A phenylalanine sits on a helix of TsaE, a tRNA threonylcarbamoyladenosine biosynthesis protein from an unclassified Lysobacter, with acidic residues beside it and an arginine-bearing loop nearby. That patch was the site for a 123-residue nanobody.

Target sequence: MDKFLPNPEATDAFAESLARTQQSPALIWLKGDLGAGKSAFSRAYLRTLGVTGAIKSPTYTLVELYALPDGRQAAHLDLYRLAGPDDVEFLGLPDRASLHIALIEWPEQGAIALGAPDLQIELSMQGEGRDARLTAMNPAAQAWLLRAESALAAL

Starting nanobody: QVQLQESGGGLVQAGGSLRLSCTASGRTSGIIRMGWFRQAPGKDREFVAAIDWDGGRTDNAGSVKGRFTISRDNAKNTVYLQMNSLKPEDTAVYYCAALRNLPGPPPGIRRYWGQGTQVTVSS

A model of the two together, with the target as the first chain:
Amino acid sequence: MDKFLPNPEATDAFAESLARTQQSPALIWLKGDLGAGKSAFSRAYLRTLGVTGAIKSPTYTLVELYALPDGRQAAHLDLYRLAGPDDVEFLGLPDRASLHIALIEWPEQGAIALGAPDLQIELSMQGEGRDARLTAMNPAAQAWLLRAESALAAL
Amino acid sequence: QVQLQESGGGLVQAGGSLRLSCTASGRTSGIIRMGWFRQAPGKDREFVAAIDWDGGRTDNAGSVKGRFTISRDNAKNTVYLQMNSLKPEDTAVYYCAALRNLPGPPPGIRRYWGQGTQVTVSS
Repeated sequence: MDKFLPNPEATDAFAESLARTQQSPALIWLKGDLGAGKSAFSRAYLRTLGVTGAIKSPTYTLVELYALPDGRQAAHLDLYRLAGPDDVEFLGLPDRASLHIALIEWPEQGAIALGAPDLQIELSMQGEGRDARLTAMNPAAQAWLLRAESALAAL
Repeated sequence: QVQLQESGGGLVQAGGSLRLSCTASGRTSGIIRMGWFRQAPGKDREFVAAIDWDGGRTDNAGSVKGRFTISRDNAKNTVYLQMNSLKPEDTAVYYCAALRNLPGPPPGIRRYWGQGTQVTVSS
């Protein structure tokens, strides 16, 4: 699925539509160069899930964890500073039973060591907007993308 | 550099317990996570358990969940692996590992290893 996001507000709205229509625990791989909007997407996603305090960049901390209102967790990861999949394996994820979502920036550094993704989202700059390429990695993720697109169209 | 020194390995009967220790020394500022890997003869090294240096997050491999507990004493720069209900399949060399965040441009995360300690579980 290819989408054009004409401005930052469109990126936020798409992140919101995905977050509101997520039905099961998931991993999202966020690809794109510096400044492509991965962190803005992640922040909008986390806010939609009910994170109310500071949302810190995981660039130097590698992992930021957020408690969700339903008692589950959200994880935001940035793997840019890691050397490869062995270090990513060692970094790990929180207990999968309590994890609602993991948002993983720079998955190219070896995010497969954390498990297969449900969605891959590649953001690239297109003028003042973004081109988004979304790949569902399983049938449930395909259905998720369709729900999110329907929800976005109602805005 | 960071030096990691393991202790506590040995021979134990199936169903028994051991406690491994790993002390970090040298330039330990910037350690963000410590843990344990193991390698059985003829097999690939595998993750066992890890703990964040701050915040207390722990992770265990599924094969040891409920049997192994990782903990830390930051004042001693030490992590512990309590291994209960040991099985012959747990026989391996156990390696302590640390991730250290270095200042500067990427890649800025460095991984360090201990020399390993042998654990042998007899039936």

Every structure and every change in binding described here was computed rather than measured. Numbering runs sequentially along each chain and follows no antibody scheme.

In the starting model, the nanobody's R33, F37, A50, A97 and L99 surrounded the target's phenylalanine, F90. CDR3 ran alongside target R81, and its R111 formed salt bridges with target D86 and D87. Each mutant was built on the best design so far, the baseline, and compared with it.

The first mutant paired D59->R in CDR2 with A97->V in CDR3. D59 had grazed target L91, L93 and P94, while A97 rested against F90. This mutant was predicted to be a far worse binder than the baseline. No reliable pose emerged, so the loss could not be traced to either replacement.

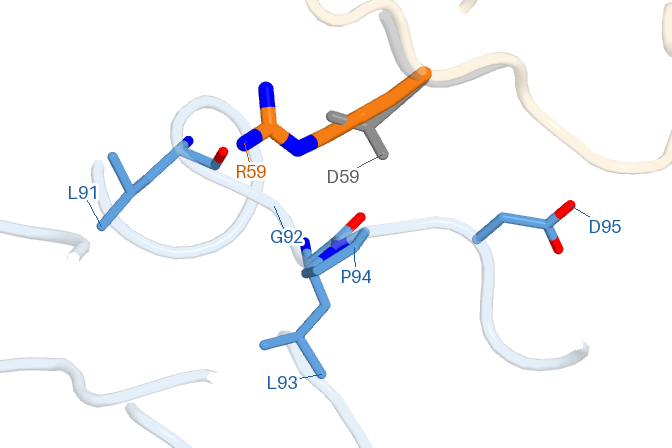
D59->R laid onto the earlier pose, with the old side chain gray, the new one orange and target residues L91 to D95 blue. Each close-up shows one of several predicted models, with close polar atoms joined by dashes; the description keeps to bonds found in a majority of the models.

Next, A97->L enlarged the same neighbor of target F90, and G104->D replaced a CDR3 glycine that skimmed target R81. With both made, binding was expected to be much poorer. The nanobody could not be placed with confidence. Crowding at F90 would fit both mutants at position 97, but neither tested that position alone.

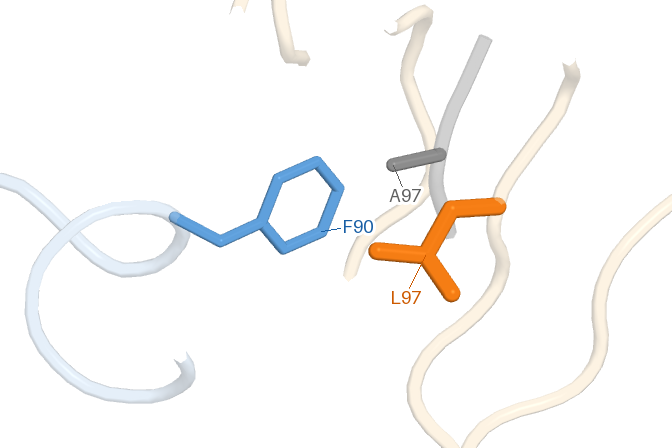
A97->L beside target F90.

L99->Q put an amide in place of a CDR3 leucine that lay against target D87 and F90. Per the model, it probably lowered affinity sharply. There was no dependable pose to inspect, but a polar group is plausibly a poor substitute for hydrocarbon beside a phenyl ring.

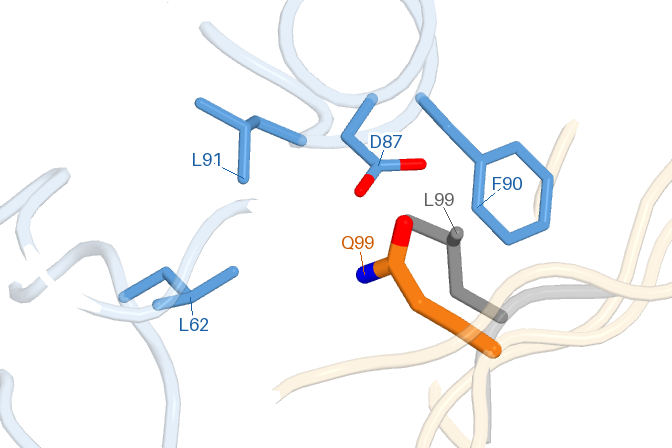
L99->Q with target L62, D87, F90 and L91.

G108->N added a side chain where CDR3 made a backbone-to-backbone hydrogen bond with target R81. In predicted binding, it matched the baseline. The asparagine kept that bond, added another to R81 and leaned against it, but the nanobody's N101 and L102 lost bonds to target Y60 and R81, respectively. Gains and losses may have cancelled, and the glycine stayed.

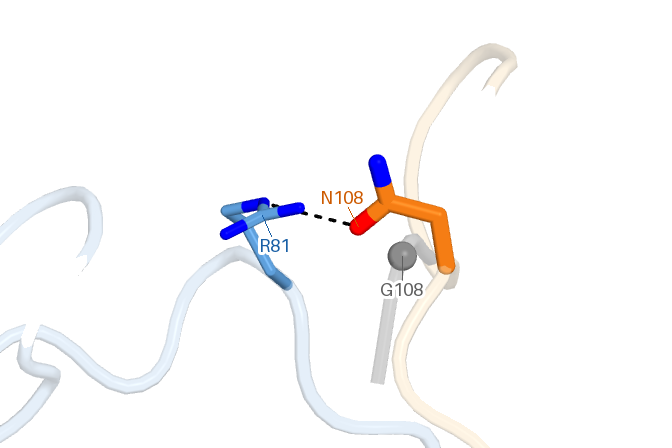
G108->N next to target R81.

I32->L and R57->K came together. In CDR1, I32 had touched target L62; in CDR2, R57 had hydrogen-bonded to the backbone of target L91 and rested on P94. The mutant was modelled as a much worse binder than the baseline, with no trustworthy pose. Both replacements were chemically conservative, and which one mattered remained unclear.

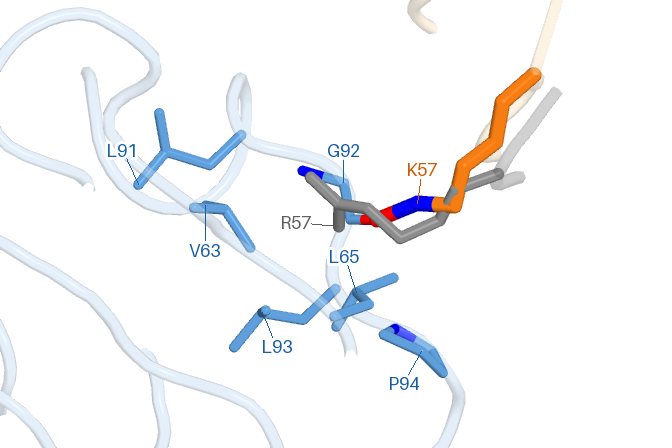
R57->K among target V63, L65 and L91 to P94.

L99->I moved the branch point of the side chain that met target D87 and F90. With this replacement, binding was predicted to be poorer. Isoleucine retained only F90, while nanobody P106 left target Y80 and G108 lost its bond to R81. Taken with the glutamine result, this suggested that the position needed leucine's shape as well as its hydrophobicity.

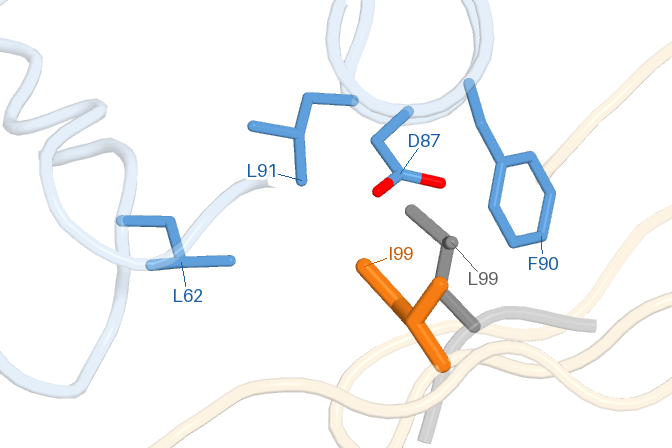
L99->I with target L62, D87, F90 and L91.

L102->Y and I109->L both altered CDR3. The backbone of L102 had bonded to target R81, while I109 had nestled against target L62, R81 and L82 and shared a backbone hydrogen bond with R81. According to the model, the pair probably reduced affinity. Y102 found no lasting contact, and L109 kept the backbone bond but stopped packing against R81. A looser hold on that arginine may explain the drop.

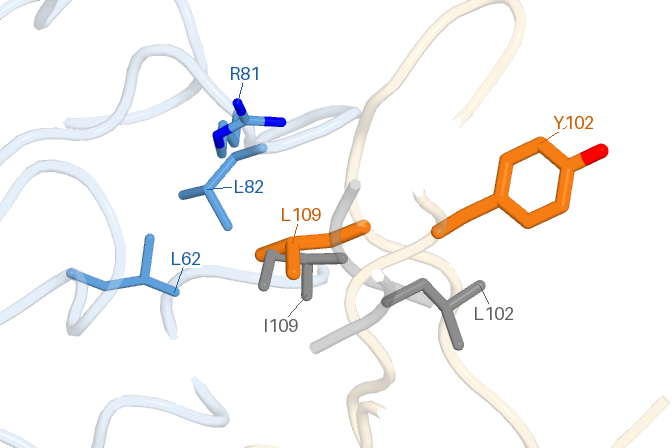
I109->L and L102->Y near target L62, R81 and L82.

I109->L was then tried alone, in the same niche among target L62, R81 and L82. Its computed binding fell short of the baseline. Leucine touched the same residues but lost the backbone bond, and nanobody N101 and L102 lost their hydrogen bonds to the target too. The altered branching may have unsettled the loop.

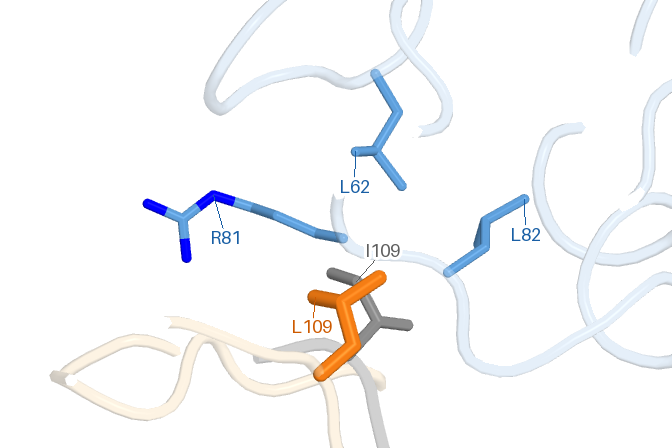
I109->L against target L62, R81 and L82.

I32->Y brought an aromatic ring to the CDR1 contact with target L62. The prediction was a far worse binder than the baseline. No convincing pose was found, so it is only a guess that tyrosine was too bulky.

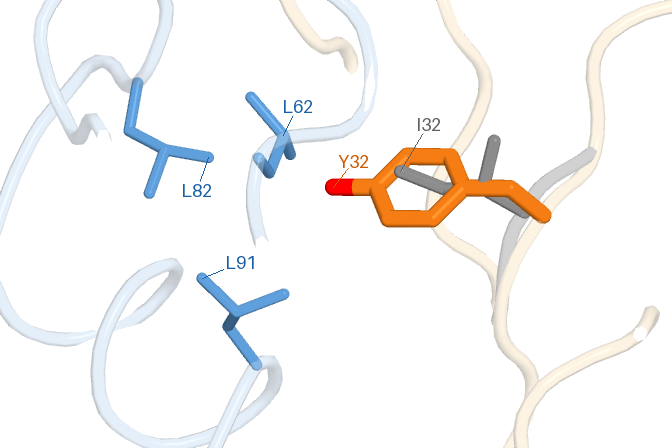
I32->Y laid onto the earlier pose, near target L62, L82 and L91.

I109->T put a smaller, polar side chain where isoleucine had met target L62, R81 and L82. With it in place, binding was expected to be better, and this mutant became the baseline. Threonine gave up L62 and L82, but kept the backbone pairing with R81 and added hydrogen bonds to the backbones of target R81 and A83. It branches at the beta carbon like isoleucine, and unlike leucine, so it may have preserved the local shape while offering a hydroxyl to the target's main chain.

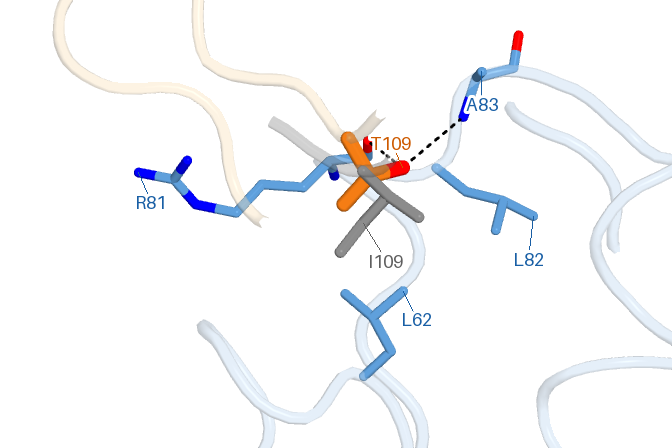
I109->T with target L62, R81, L82 and A83.

G108->A was combined with the reversal T109->I. By now G108 only brushed target R81, whereas T109 bonded to the backbones of R81 and A83. Per the model, the pair probably weakened affinity. Alanine made no stable contact, and isoleucine recovered its old packing with none of threonine's hydrogen bonds. Their loss was the likely cause, though alanine may have contributed.

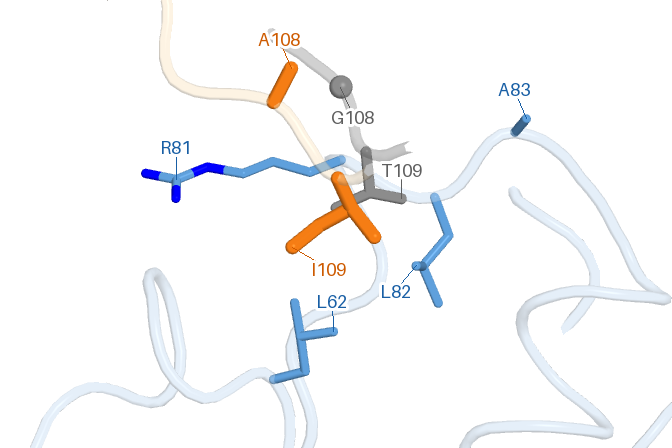
T109->I and G108->A with target L62, R81, L82 and A83.

A98->E introduced an acid at the base of CDR3, where alanine had scarcely reached target F90. In predicted binding, it trailed the baseline badly, and no pose could be trusted. This position usually faces into the nanobody's fold, where a charge would be costly to bury.

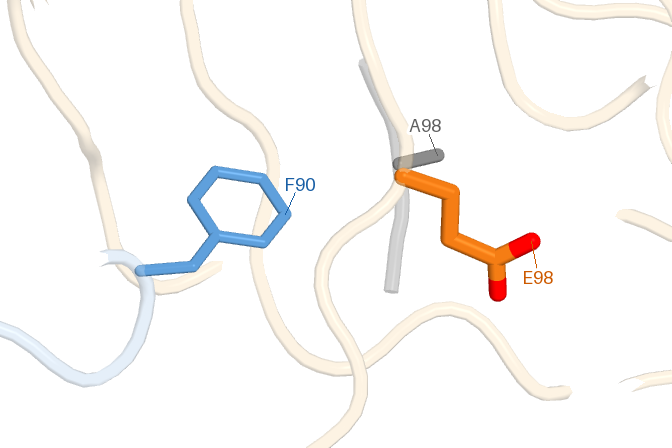
A98->E laid onto the earlier pose, near target F90.

G35->V in CDR1 and G108->K in CDR3 replaced glycines that had only glancing contact with target F90 and R81, respectively. The mutant was a better predicted binder than the baseline, and both replacements were carried forward. V35 pressed against F90, and K108 hydrogen-bonded to the backbone of target Y80. Nanobody R45 gained a salt bridge to target E89 and T109 a bond to D87, although A50 left F90 and T109 lost some contact with R81. Valine may have filled a gap while lysine secured the loop, but their contributions were not separated.

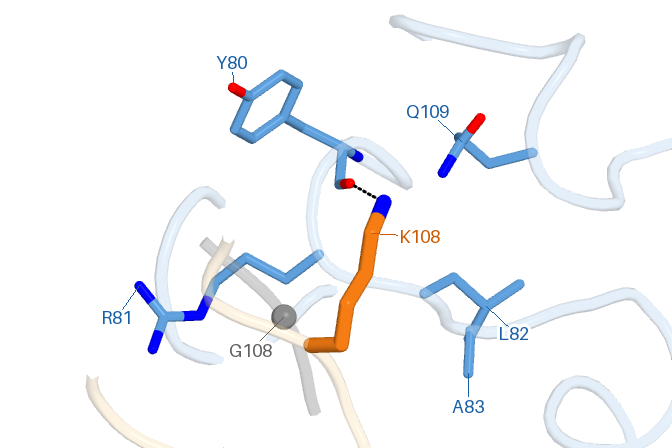
G108->K with the target's Y80 to A83 and Q109.

N101->Y enlarged a CDR3 residue that touched target Y60 and hydrogen-bonded to its backbone. With this change, the model expected better binding, and the tyrosine joined the baseline. It kept both interactions with Y60 and also lay against target R81, as did nanobody K108, while I32 lost touch with target L62. Aromatic rings pair well with arginine, which may account for the gain.

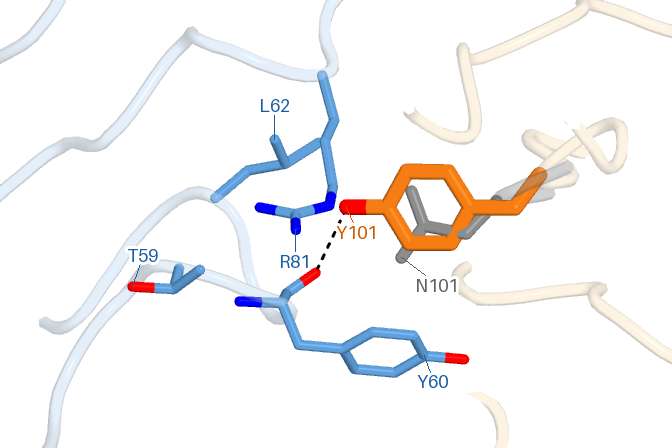
N101->Y among target T59, Y60, L62 and R81.

A98->L revisited the alanine at the fringe of target F90. Its computed binding was level with the baseline, so alanine stayed. Leucine also made only marginal contact with F90. That it was tolerated suggested that glutamate's problem had been charge more than size.

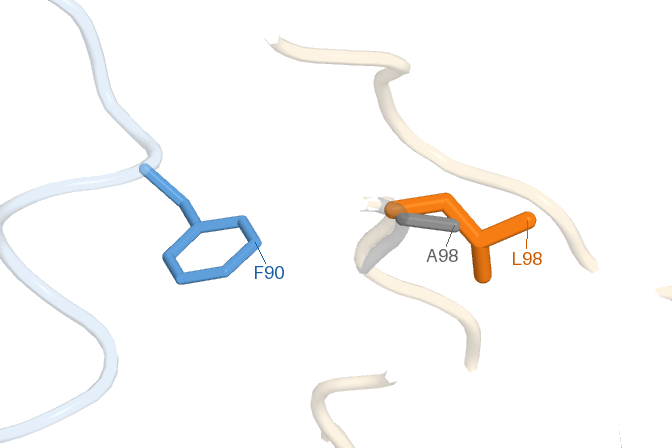
A98->L near target F90.

The best design carried G35->V, N101->Y, G108->K and I109->T. It had a confidently modelled interface and was predicted to bind far better than the starting nanobody.

Final sequence: QVQLQESGGGLVQAGGSLRLSCTASGRTSGIIRMVWFRQAPGKDREFVAAIDWDGGRTDNAGSVKGRFTISRDNAKNTVYLQMNSLKPEDTAVYYCAALRYLPGPPPKTRRYWGQGTQVTVSS

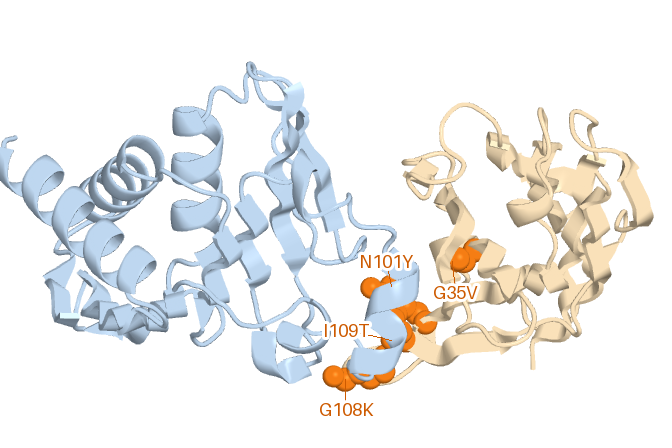
The final complex, with the target pale blue, the nanobody pale orange and the side chains that differ from the start as orange spheres.

For this target, the predictions favored a close-fitting hydrophobic pocket around F90, built from the nanobody's V35, F37, A97, L99 and W113. Arginines lined the rim, with R45 and R111 meeting the target's acidic E89, D86 and D87, and R33 and R57 bonding to its backbone. Along the target's loop from Y80 to A83, they favored a small, beta-branched hydroxyl side chain at nanobody position 109 and an aromatic ring at 101 against R81. Lysine at 108 also fitted there, though it was tested only with V35.

The predictions argued against glutamine or isoleucine at nanobody position 99, leucine at 109, an acid at 98 and tyrosine at 32. Larger side chains at 97 also looked best avoided, although that warning rested on double mutants alone.